The site on this Streptomyces ArsR family transcriptional regulator posed a problem of polar chemistry. It was largely helical and crowded with arginines and carboxylates, with few hydrophobic side chains among them. An antibody Fv covering such a surface had to compensate for the water it displaced.

Target sequence: MAKLRERKNYRRAVLRSLYGAVEHNRTEVSGTALRSELGLPDEDLSAACVYLADEGLISVEWTSHRTPAAVSLTHEGIRLMEEQEEREDRATADRARPND

Starting design: VH: EVQLVESGGGLVKPGGSLRLSCAASGFYLTAVRTHWVRQTPEKRLEWVATISAAIGKTYFPDSVKGRFTISRDNAKNSLYLQMNSLRAEDTAVYYCARNPLVLIPGSYPILLVWGQGTTVTVSS VL: DIVMTQTPLSLSVTPGQPASISCKSSQRIVDDDGDTQLNWYLQKPGQSPQLLIYYASNRVSGVPDRFSGSGSGTDFTLKISRVEAEDVGVYYCMQSLFYPLTFGGGTKVEIK

Predicted complex (target, then binder):
């Protein structure tokens, strides 16, 4: 099982992948595609998806082996990602030096 | 199997235009920040453009602002750099690059994956 | 704009000996979370740049542990504990906290 910081990173990576997929008109992502894109061990990917589903941020269809078969953002997940991405972009822009 | 492949470089006269392409595979282009970075003949690296993930906000240094545009075609999973009003100083190898997806959660530019580069020469 | 100053401009190293590269930023590059937005890249001959170190000291997966990054505030160092032939190339530091993103001028590492 990954360290705490790594597990937080995995959760964010899942959300970013799903949010990016919405812009490619893919509202549902297969567990196979997600695993291939992220390169995570099954245990870590499953744990991230459990956490995010419990938070109400994603919807997961599970395989019989407790791995994600299909994953999508909920409306709350989409809203969170919109706010987070805007906050991150504002923070970067706000760091421009005033005297330039 | 994450990959970025640039194309569209060539020889162009000052004042001319050129469009560079960067084909992405193995990830959704809109999941991460992507960038153009150029390497001058003097081997200096210069940042040229960034486009944010899904929102698609764009950022440029003053040296190219107003002349260069960064965009993407999500259906083709491709990133573009439109370069107008080209000058001799724009002569460089142009790389596309992307941020980490898993390694680091933040939005700060970190150029983890690079393409092979495409050469632009601006000369009379 | 944040100026990134690298020294030396070039290094000639006997194989198996250590190498040290300095990068100085014109101002602090620590974000609100306390992470230092300083990255190190290596460009081997004929290749694209590759990321070695992020956040001043974290190695990318697959980068040998003979590479280490350190530093705080404005003074940063990349060390190679025992230089090998495959380490030849140009090393660049980059700050990514403020736009415009800026690179150091590069340090060429060669084998004697």
């Amino acid at each position: 099982m990954a360290k705490l910081r790594e597990r937080k990173n995995y959760r964010r990576a899942v959300l970013r992948s799903l949010y990016g997929a919405v812009e490619h008109n893919r509202t549902e992502v297969s567990g196979t595609a997600l695993r291939s894109e992220l390169g995570l061990p099954d245990e870590d990917l499953s744990a991230a998806c459990v956490y995010l589903a419990d938070e109400g941020l994603i919807s997961v269809e599970w395989t019989s082996h407790r791995t994600p078969a299909a994953v999508s953002l909920t409306h709350e997940g989409i809203r969170l990602m919109e706010e987070q991405e805007e906050r991150e972009d504002r923070a970067t822009a706000d760091r421009a030096r005033p005297n330039d | 199997e994450v990959q970025l492949v640039e194309s569209g470089g060539g020889l162009v006269k000052p004042g001319g235009s050129l469009r560079l392409s960067c084909a992405a595979s193995g990830f959704y282009l809109t999941a991460v920040r992507t960038h153009w970075v150029r390497q001058t003949p003097e081997k200096r690296l210069e940042w040229v453009a960034t486009i944010s993930a899904a929102i698609g906000k764009t950022y440029f240094p003053d040296s190219v602002k107003g002349r260069f545009t960064i965009s993407r075609d999500n259906a083709k999973n491709s990133l573009y750099l439109q370069m107008n009003s080209l000058r001799a100083e724009d002569t460089a190898v142009y790389y596309c690059a992307r941020n980490p997806l898993v390694l680091i959660p933040g939005s700060y530019p970190i150029l983890l994956v690079w393409g092979q580069g495409t050469t632009v020469t601006v000369s009379s | 704009d944040i100026v990134m100053t690298q020294t030396p401009l070039s290094l000639s190293v006997t194989p198996g000996q250590p190498a040290s590269i300095s990068c100085k930023s014109s101002q602090r590059i620590v974000d609100d979370d306390g992470d230092t937005q300083l990255n190190w890249y290596l460009q081997k001959p004929g290749q694209s740049p590759q990321l070695l170190i992020y956040y001043a000291s974290n190695r990318v997966s697959g980068v040998p542990d003979r590479f280490s990054g350190s530093g705080s505030g404005t003074d940063f160092t990349l060390k190679i504990s025992r230089v090998e032939a495959e380490d030849v190339g140009v090393y660049y530091c980059m700050q990514s906290l403020f736009y415009p993103l800026t690179f150091g001028g590069g340090t060429k590492v060669e084998i004697k």

All structures and binding changes here came from computation, not measurement. Numbering runs sequentially along each chain. Binder residues carry VH or VL, and unprefixed residues belong to the target.

## Candidate 1

Predicted affinity after VH Y28T+T30I+R33Y was reduced relative to the start. These CDR-H1 replacements removed a ring at the first position, a hydroxyl at the second and a charge at the third. Neither design could be placed reliably on the target, so contacts offered no explanation. The start remained the current lead.

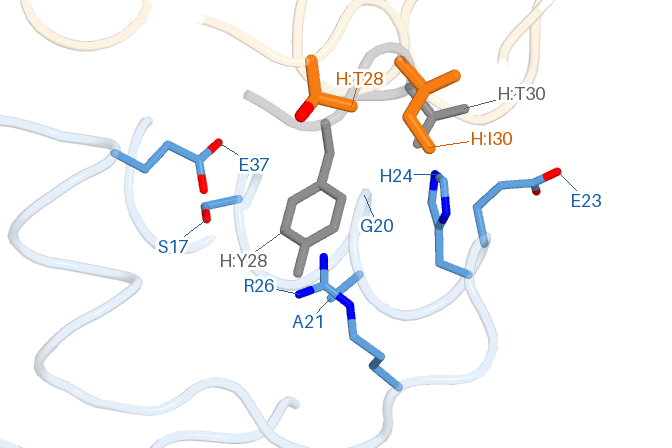
VH T30I and Y28T near target Gly20, Glu23, His24 and Arg26, with old side chains gray, new ones orange and target residues blue. Dashes in these pictures mark polar contacts in a single prediction; the text counts only contacts that most of the models share.

## Candidate 2

With VH P105H, binding was expected to be poorer. Histidine lifted proline's restraint on the CDR-H3 backbone, but the binding geometry stayed uncertain and the cause unresolved. The replacement was dropped.

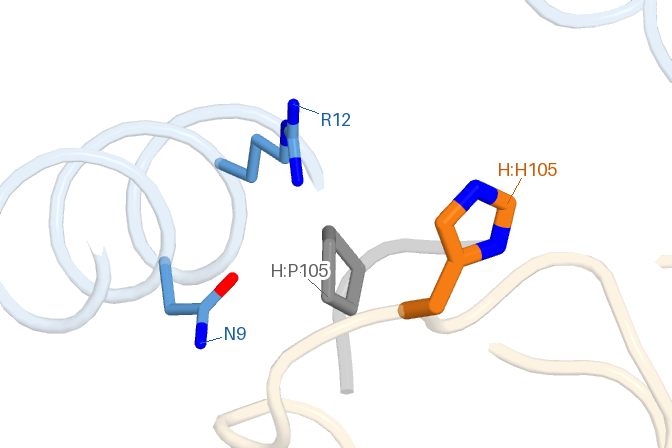
VH P105H with target Asn9 and Arg12.

## Candidate 3

The binder with VH R33Y was predicted to bind far more avidly and became the current lead. The complex could now be modelled with confidence, with VH Tyr33 lying against Thr92 and hydrogen-bonding to it. A neutral ring tipped with a hydroxyl plausibly fitted this helix better than a flexible cation. Candidate 1 had included the same replacement, so its other two were evidently costly as a pair.

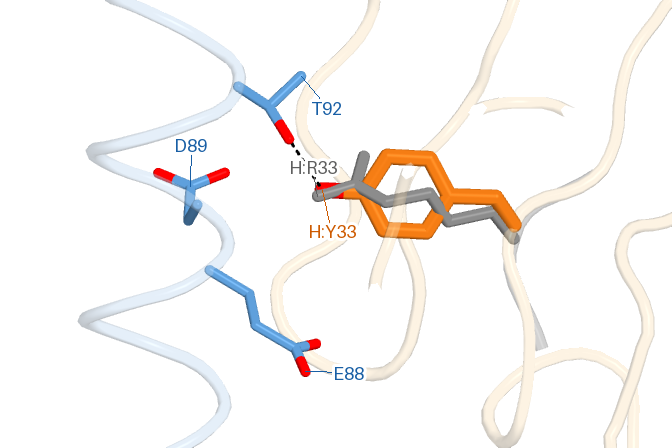
VH R33Y with target Glu88, Asp89 and Thr92.

## Candidate 4

Computed affinity after VH P100S+I104S+S107G improved, and all three were carried forward. In CDR-H3, VH positions 100 and 104 made no lasting contact before or after, while VH Gly107 gave up serine's hydrogen bonds to Thr92 and Arg95.

Elsewhere, VH Val102 moved from Ala13 to Leu40, the VH Pro105 backbone bonded to Arg16, and VL Asp35 formed a salt bridge with Arg5, although VH Leu103 lost its backbone bond to Asn9. The loop may have settled more favorably, but no single replacement could be credited.

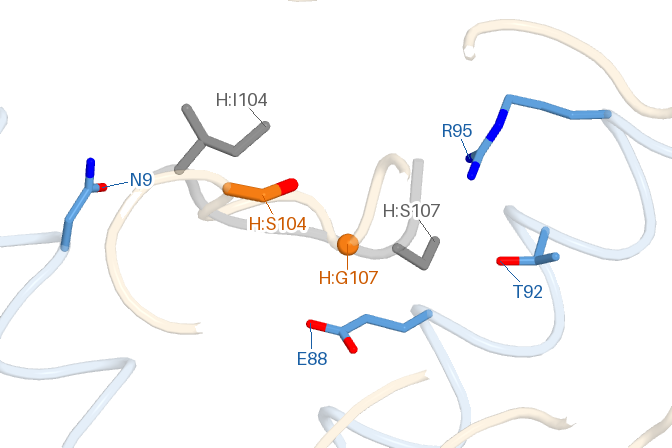
VH S107G and I104S with target Asn9, Thr92 and Arg95.

## Candidate 5

With VH F27M+Y59R+P105M, modelled binding was far poorer, and the current lead stood. VH Met27 only grazed Glu37, where phenylalanine had rested. In CDR-H2, VH Arg59 traded tyrosine's packing along Thr92, Ala93 and Ala96 for a hydrogen bond to the Asp89 backbone. VH Met105 reached Arg5 and Asn9 but lost proline's contacts with Arg12 and Arg16. Removing two aromatic surfaces probably contributed.

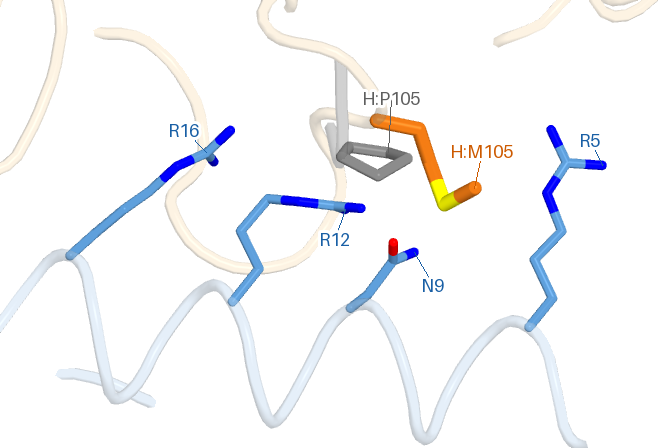
VH P105M with target Arg5, Asn9, Arg12 and Arg16.

## Candidate 6

The binder with VH L101K+Y108E was expected to bind far less avidly and was set aside. VH Leu101 had nestled among Arg16, Glu37 and Leu38; lysine kept Leu38 and formed a salt bridge with Glu37. VH Glu108 lost most of tyrosine's contact with Arg95. Both charges looked complementary, but apparently could not repay the lost packing and the cost of shedding water.

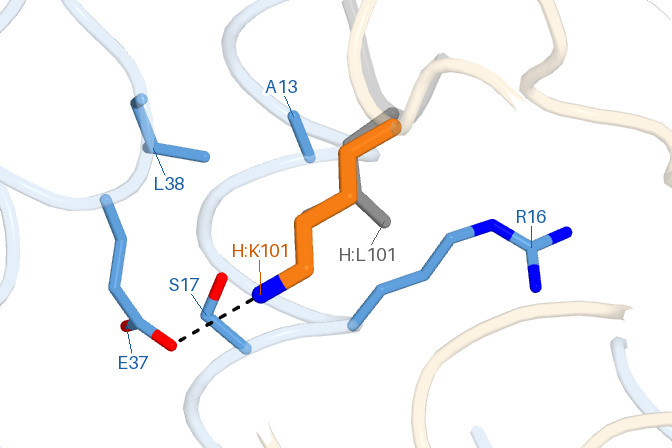
VH L101K with target Arg16, Glu37 and Leu38.

## Candidate 7

Predicted affinity after VH T30Y+G107Q with VL Y99W fell sharply, and none was kept. VH Thr30 had hydrogen-bonded to His24 and the Gly20 backbone, and tyrosine did neither. In CDR-L3, VL Trp99 retained Thr92 but lost Ala96 and a backbone bond to Arg95. VH Gln107 gained contacts with Glu88 and Arg95, seemingly too little to offset these losses.

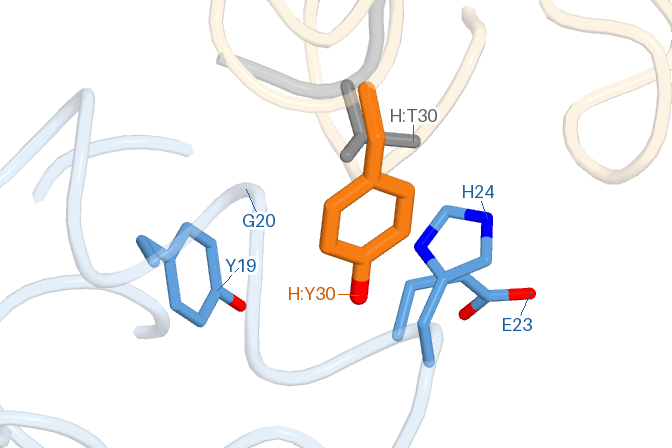
VH T30Y with target Tyr19, Gly20, Glu23 and His24.

## Candidate 8

With VH I55S+Y108I, binding was computed to be comparable, leaving the current lead in place. In CDR-H2, VH Ile55 had lain across Glu85, Glu86 and Asp89; serine instead hydrogen-bonded to Asp89 and, through its backbone, to Glu85. VH Ile108 lost touch with Arg95. The polar gains may have balanced the lost packing.

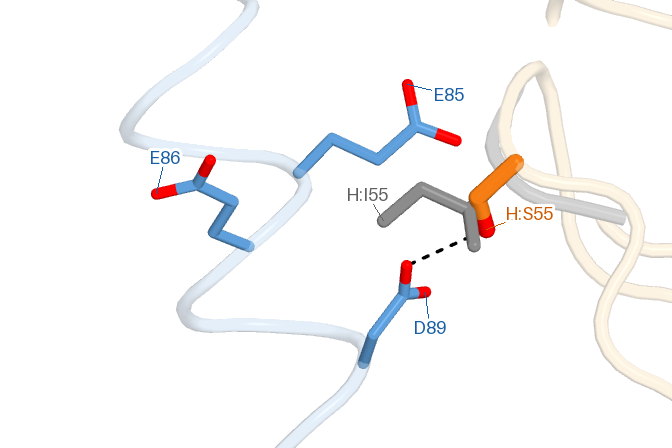
VH I55S with target Glu85, Glu86 and Asp89.

## Candidate 9

The binder with VH Y28N+V102T and VL F98L was predicted to bind less avidly and was not retained. VH Asn28 kept Gly20 and His24 but lacked tyrosine's reach to Ala21 and Arg26. VH Thr102 and VL Leu98 kept their predecessors' partners, although threonine brought a hydroxyl among Tyr10, Leu38 and Leu40. Reduced coverage or that added polarity could have been responsible.

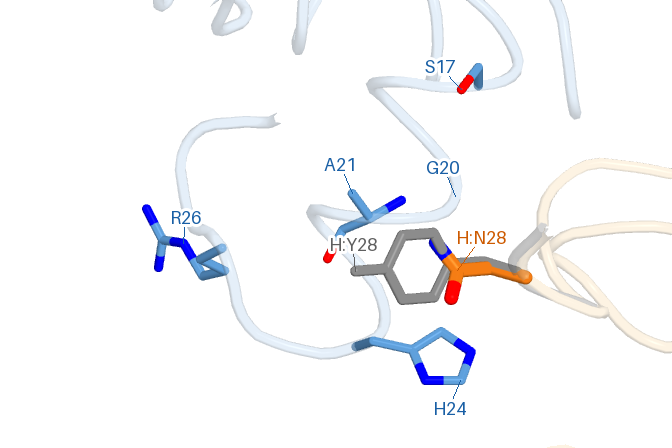
VH Y28N with target Gly20, Ala21, His24 and Arg26.

## Candidate 10

Modelled affinity after VH L101W was greatly reduced, so leucine stayed. Tryptophan leaned on Ala13 and Arg16 and abandoned Glu37 and Leu38. Together with candidate 6, this suggested a space suited to a medium aliphatic side chain, where hydrophobicity alone was insufficient.

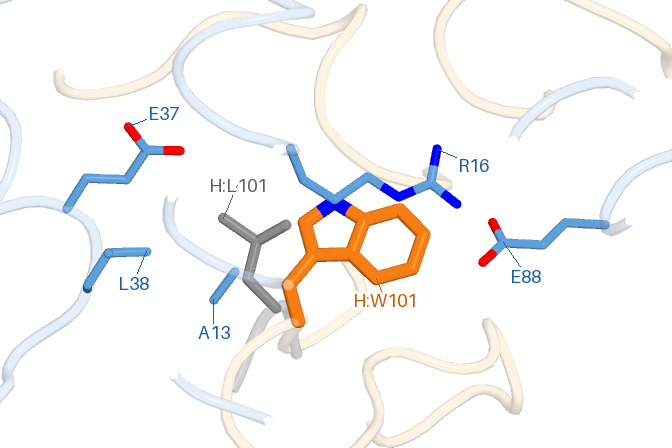
VH L101W with target Ala13, Arg16, Glu37 and Leu38.

## Candidate 11

With VH T30Y+A31Q, binding was expected to be much poorer, and the pair was dropped. VH Gln31 gained a hydrogen bond to Glu37, whereas alanine had only brushed Arg16, Ser17 and Gly20. Tyrosine again forfeited the hydrogen bonds of VH Thr30, and framework VH Asn74 lost its backbone bond to His24. The added bulk may have disturbed a close polar fit.

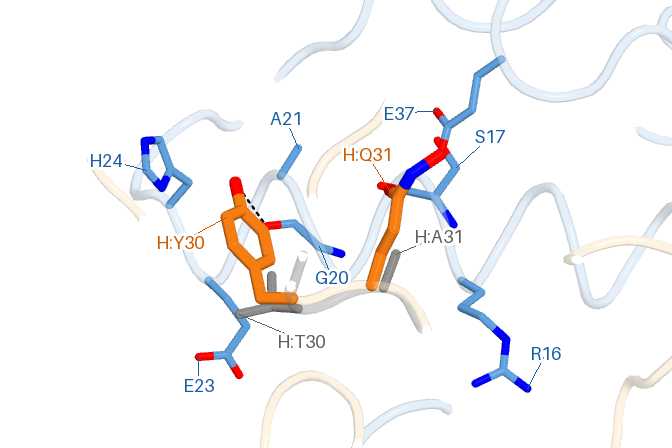
VH T30Y+A31Q with target Gly20, Glu23, His24 and Glu37.

## Candidate 12

The binder with VH T30G+A54G+P105S was computed to bind far less avidly and was discarded. VH Gly30 made only a backbone bond to His24. VH Gly54 lost alanine's close fit against Tyr19, Glu23 and Glu85, neighboring VH Ile55 lost its packing, and VH Ser105 scarcely reached Arg16. Smaller, more flexible residues probably left the interface underfilled.

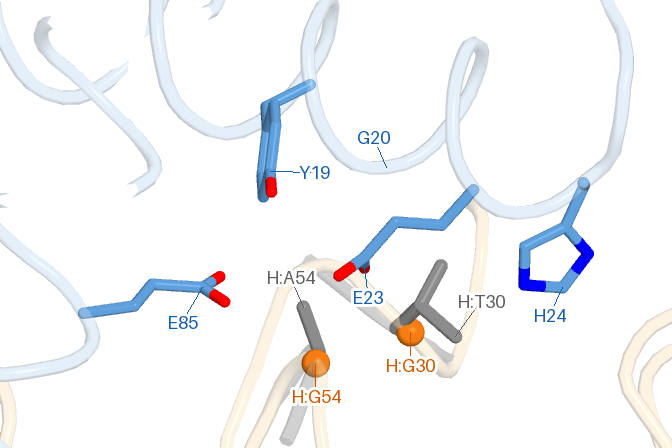
VH T30G and A54G with target Tyr19, Glu23, His24 and Glu85.

## Candidate 13

Predicted affinity after VH Y28H+L29R dropped steeply, and the current lead held. VH Leu29 had hardly met His24, while arginine bonded to Ser17 and paired with Glu37. However, the binder shifted on the target, VH His28 found no stable partner, and VH Thr30 lost its bonds to Gly20 and His24. The salt bridge apparently came at the expense of the existing CDR-H1 fit.

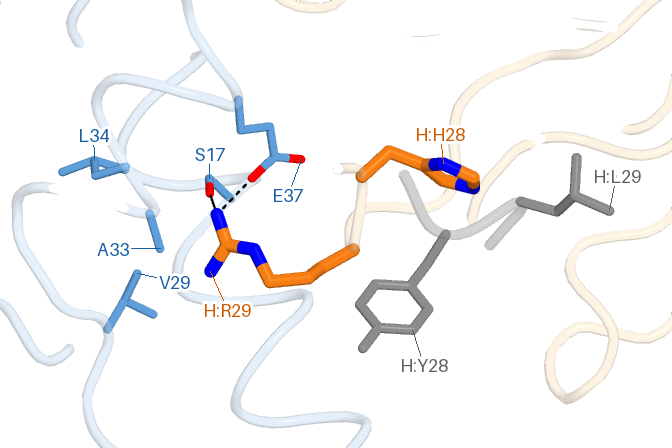
VH Y28H+L29R near target Ser17, Ala33 and Glu37, with the old binder overlaid on the new pose.

## Candidate 14

With VH V102L+L112D, modelled binding was better, and this became the current lead. VH Leu102 kept Tyr10 and Leu38, released Leu40 and added a backbone hydrogen bond to Arg12. VH Leu101 gained Ala13, while VH Pro105 lost Asn9 and Arg12. VH position 112 had no persistent target contact in either form. The longer leucine may have reseated CDR-H3, though an indirect effect of the aspartate could not be excluded.

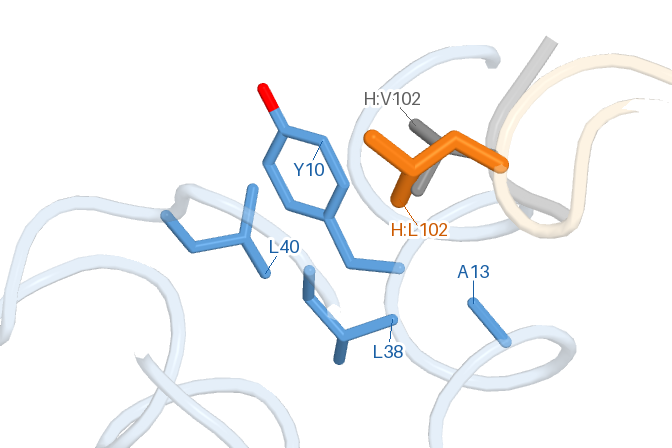
VH V102L with target Tyr10, Ala13, Leu38 and Leu40.

## Candidate 15

The binder with VH S52Y was expected to bind much less avidly, so serine was kept. Its hydrogen bond from CDR-H2 to Asp89 gave way to tyrosine bonds with Arg16 and Glu85, and VH Ala54 came away from Tyr19 and Glu23. The large ring probably gained its contacts by displacing the surrounding loop.

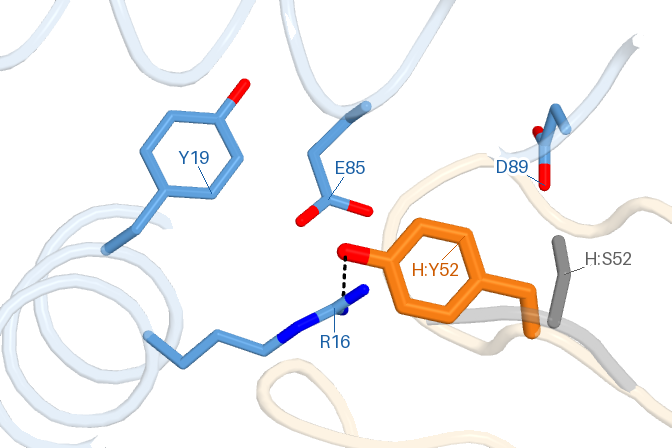
VH S52Y with target Arg16, Tyr19, Glu85 and Asp89.

## Candidate 16

Computed affinity after VL F98H was essentially unchanged, and phenylalanine stayed. Both rings rested against Arg95, and histidine added a hydrogen bond to its backbone without evident benefit. This CDR-L3 position seemed to accept either ring.

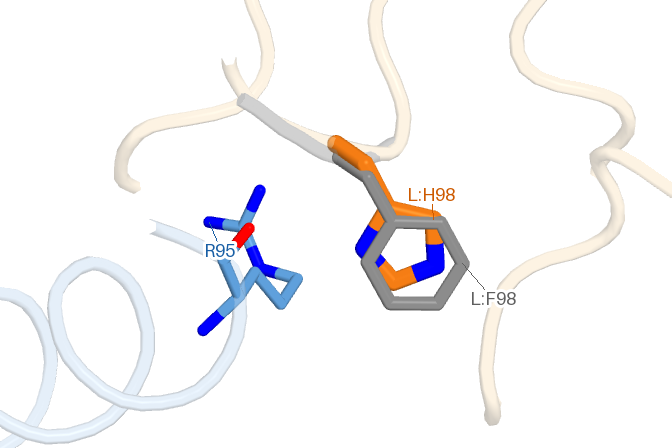
VL F98H with target Arg95.

## The best design

Candidate 14 ranked highest, with predicted binding far better than the start. It carried VH R33Y+P100S+V102L+I104S+S107G+L112D and an unchanged VL.

Final design: VH: EVQLVESGGGLVKPGGSLRLSCAASGFYLTAVYTHWVRQTPEKRLEWVATISAAIGKTYFPDSVKGRFTISRDNAKNSLYLQMNSLRAEDTAVYYCARNSLLLSPGGYPILDVWGQGTTVTVSS VL: DIVMTQTPLSLSVTPGQPASISCKSSQRIVDDDGDTQLNWYLQKPGQSPQLLIYYASNRVSGVPDRFSGSGSGTDFTLKISRVEAEDVGVYYCMQSLFYPLTFGGGTKVEIK

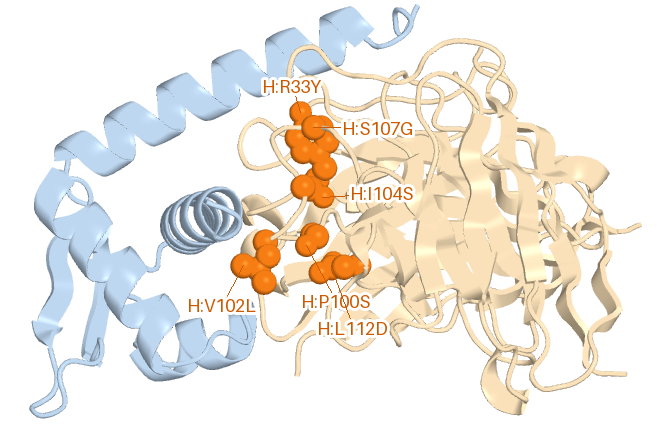
The final complex, with the target pale blue, the binder pale orange and side chains differing from the start as orange spheres.

## What the target wanted

The predictions favored aromatic side chains laid along the helices, most clearly VH Tyr33 at Asp89 and Thr92. Combined replacements also supported VH Tyr28 near His24, VH Phe27 at Glu37, and VH Tyr59 and VL Tyr99 at Thr92 and Ala96. Medium aliphatic residues were preferred at VH 101 and 102, beside Leu38. Close approaches suited small residues: hydroxyl-bearing VH Thr30 at Gly20 and His24 and VH Ser52 at Asp89, plus VH Ala54 at Tyr19 and Glu23. VH 55, VH 108 and VL 98 appeared more tolerant.

The predictions argued against bulky rings at VH 30, 52 and 101, histidine at VH 105, stripping small contact residues to glycine, and gaining a salt bridge to Glu37 at the cost of established contacts.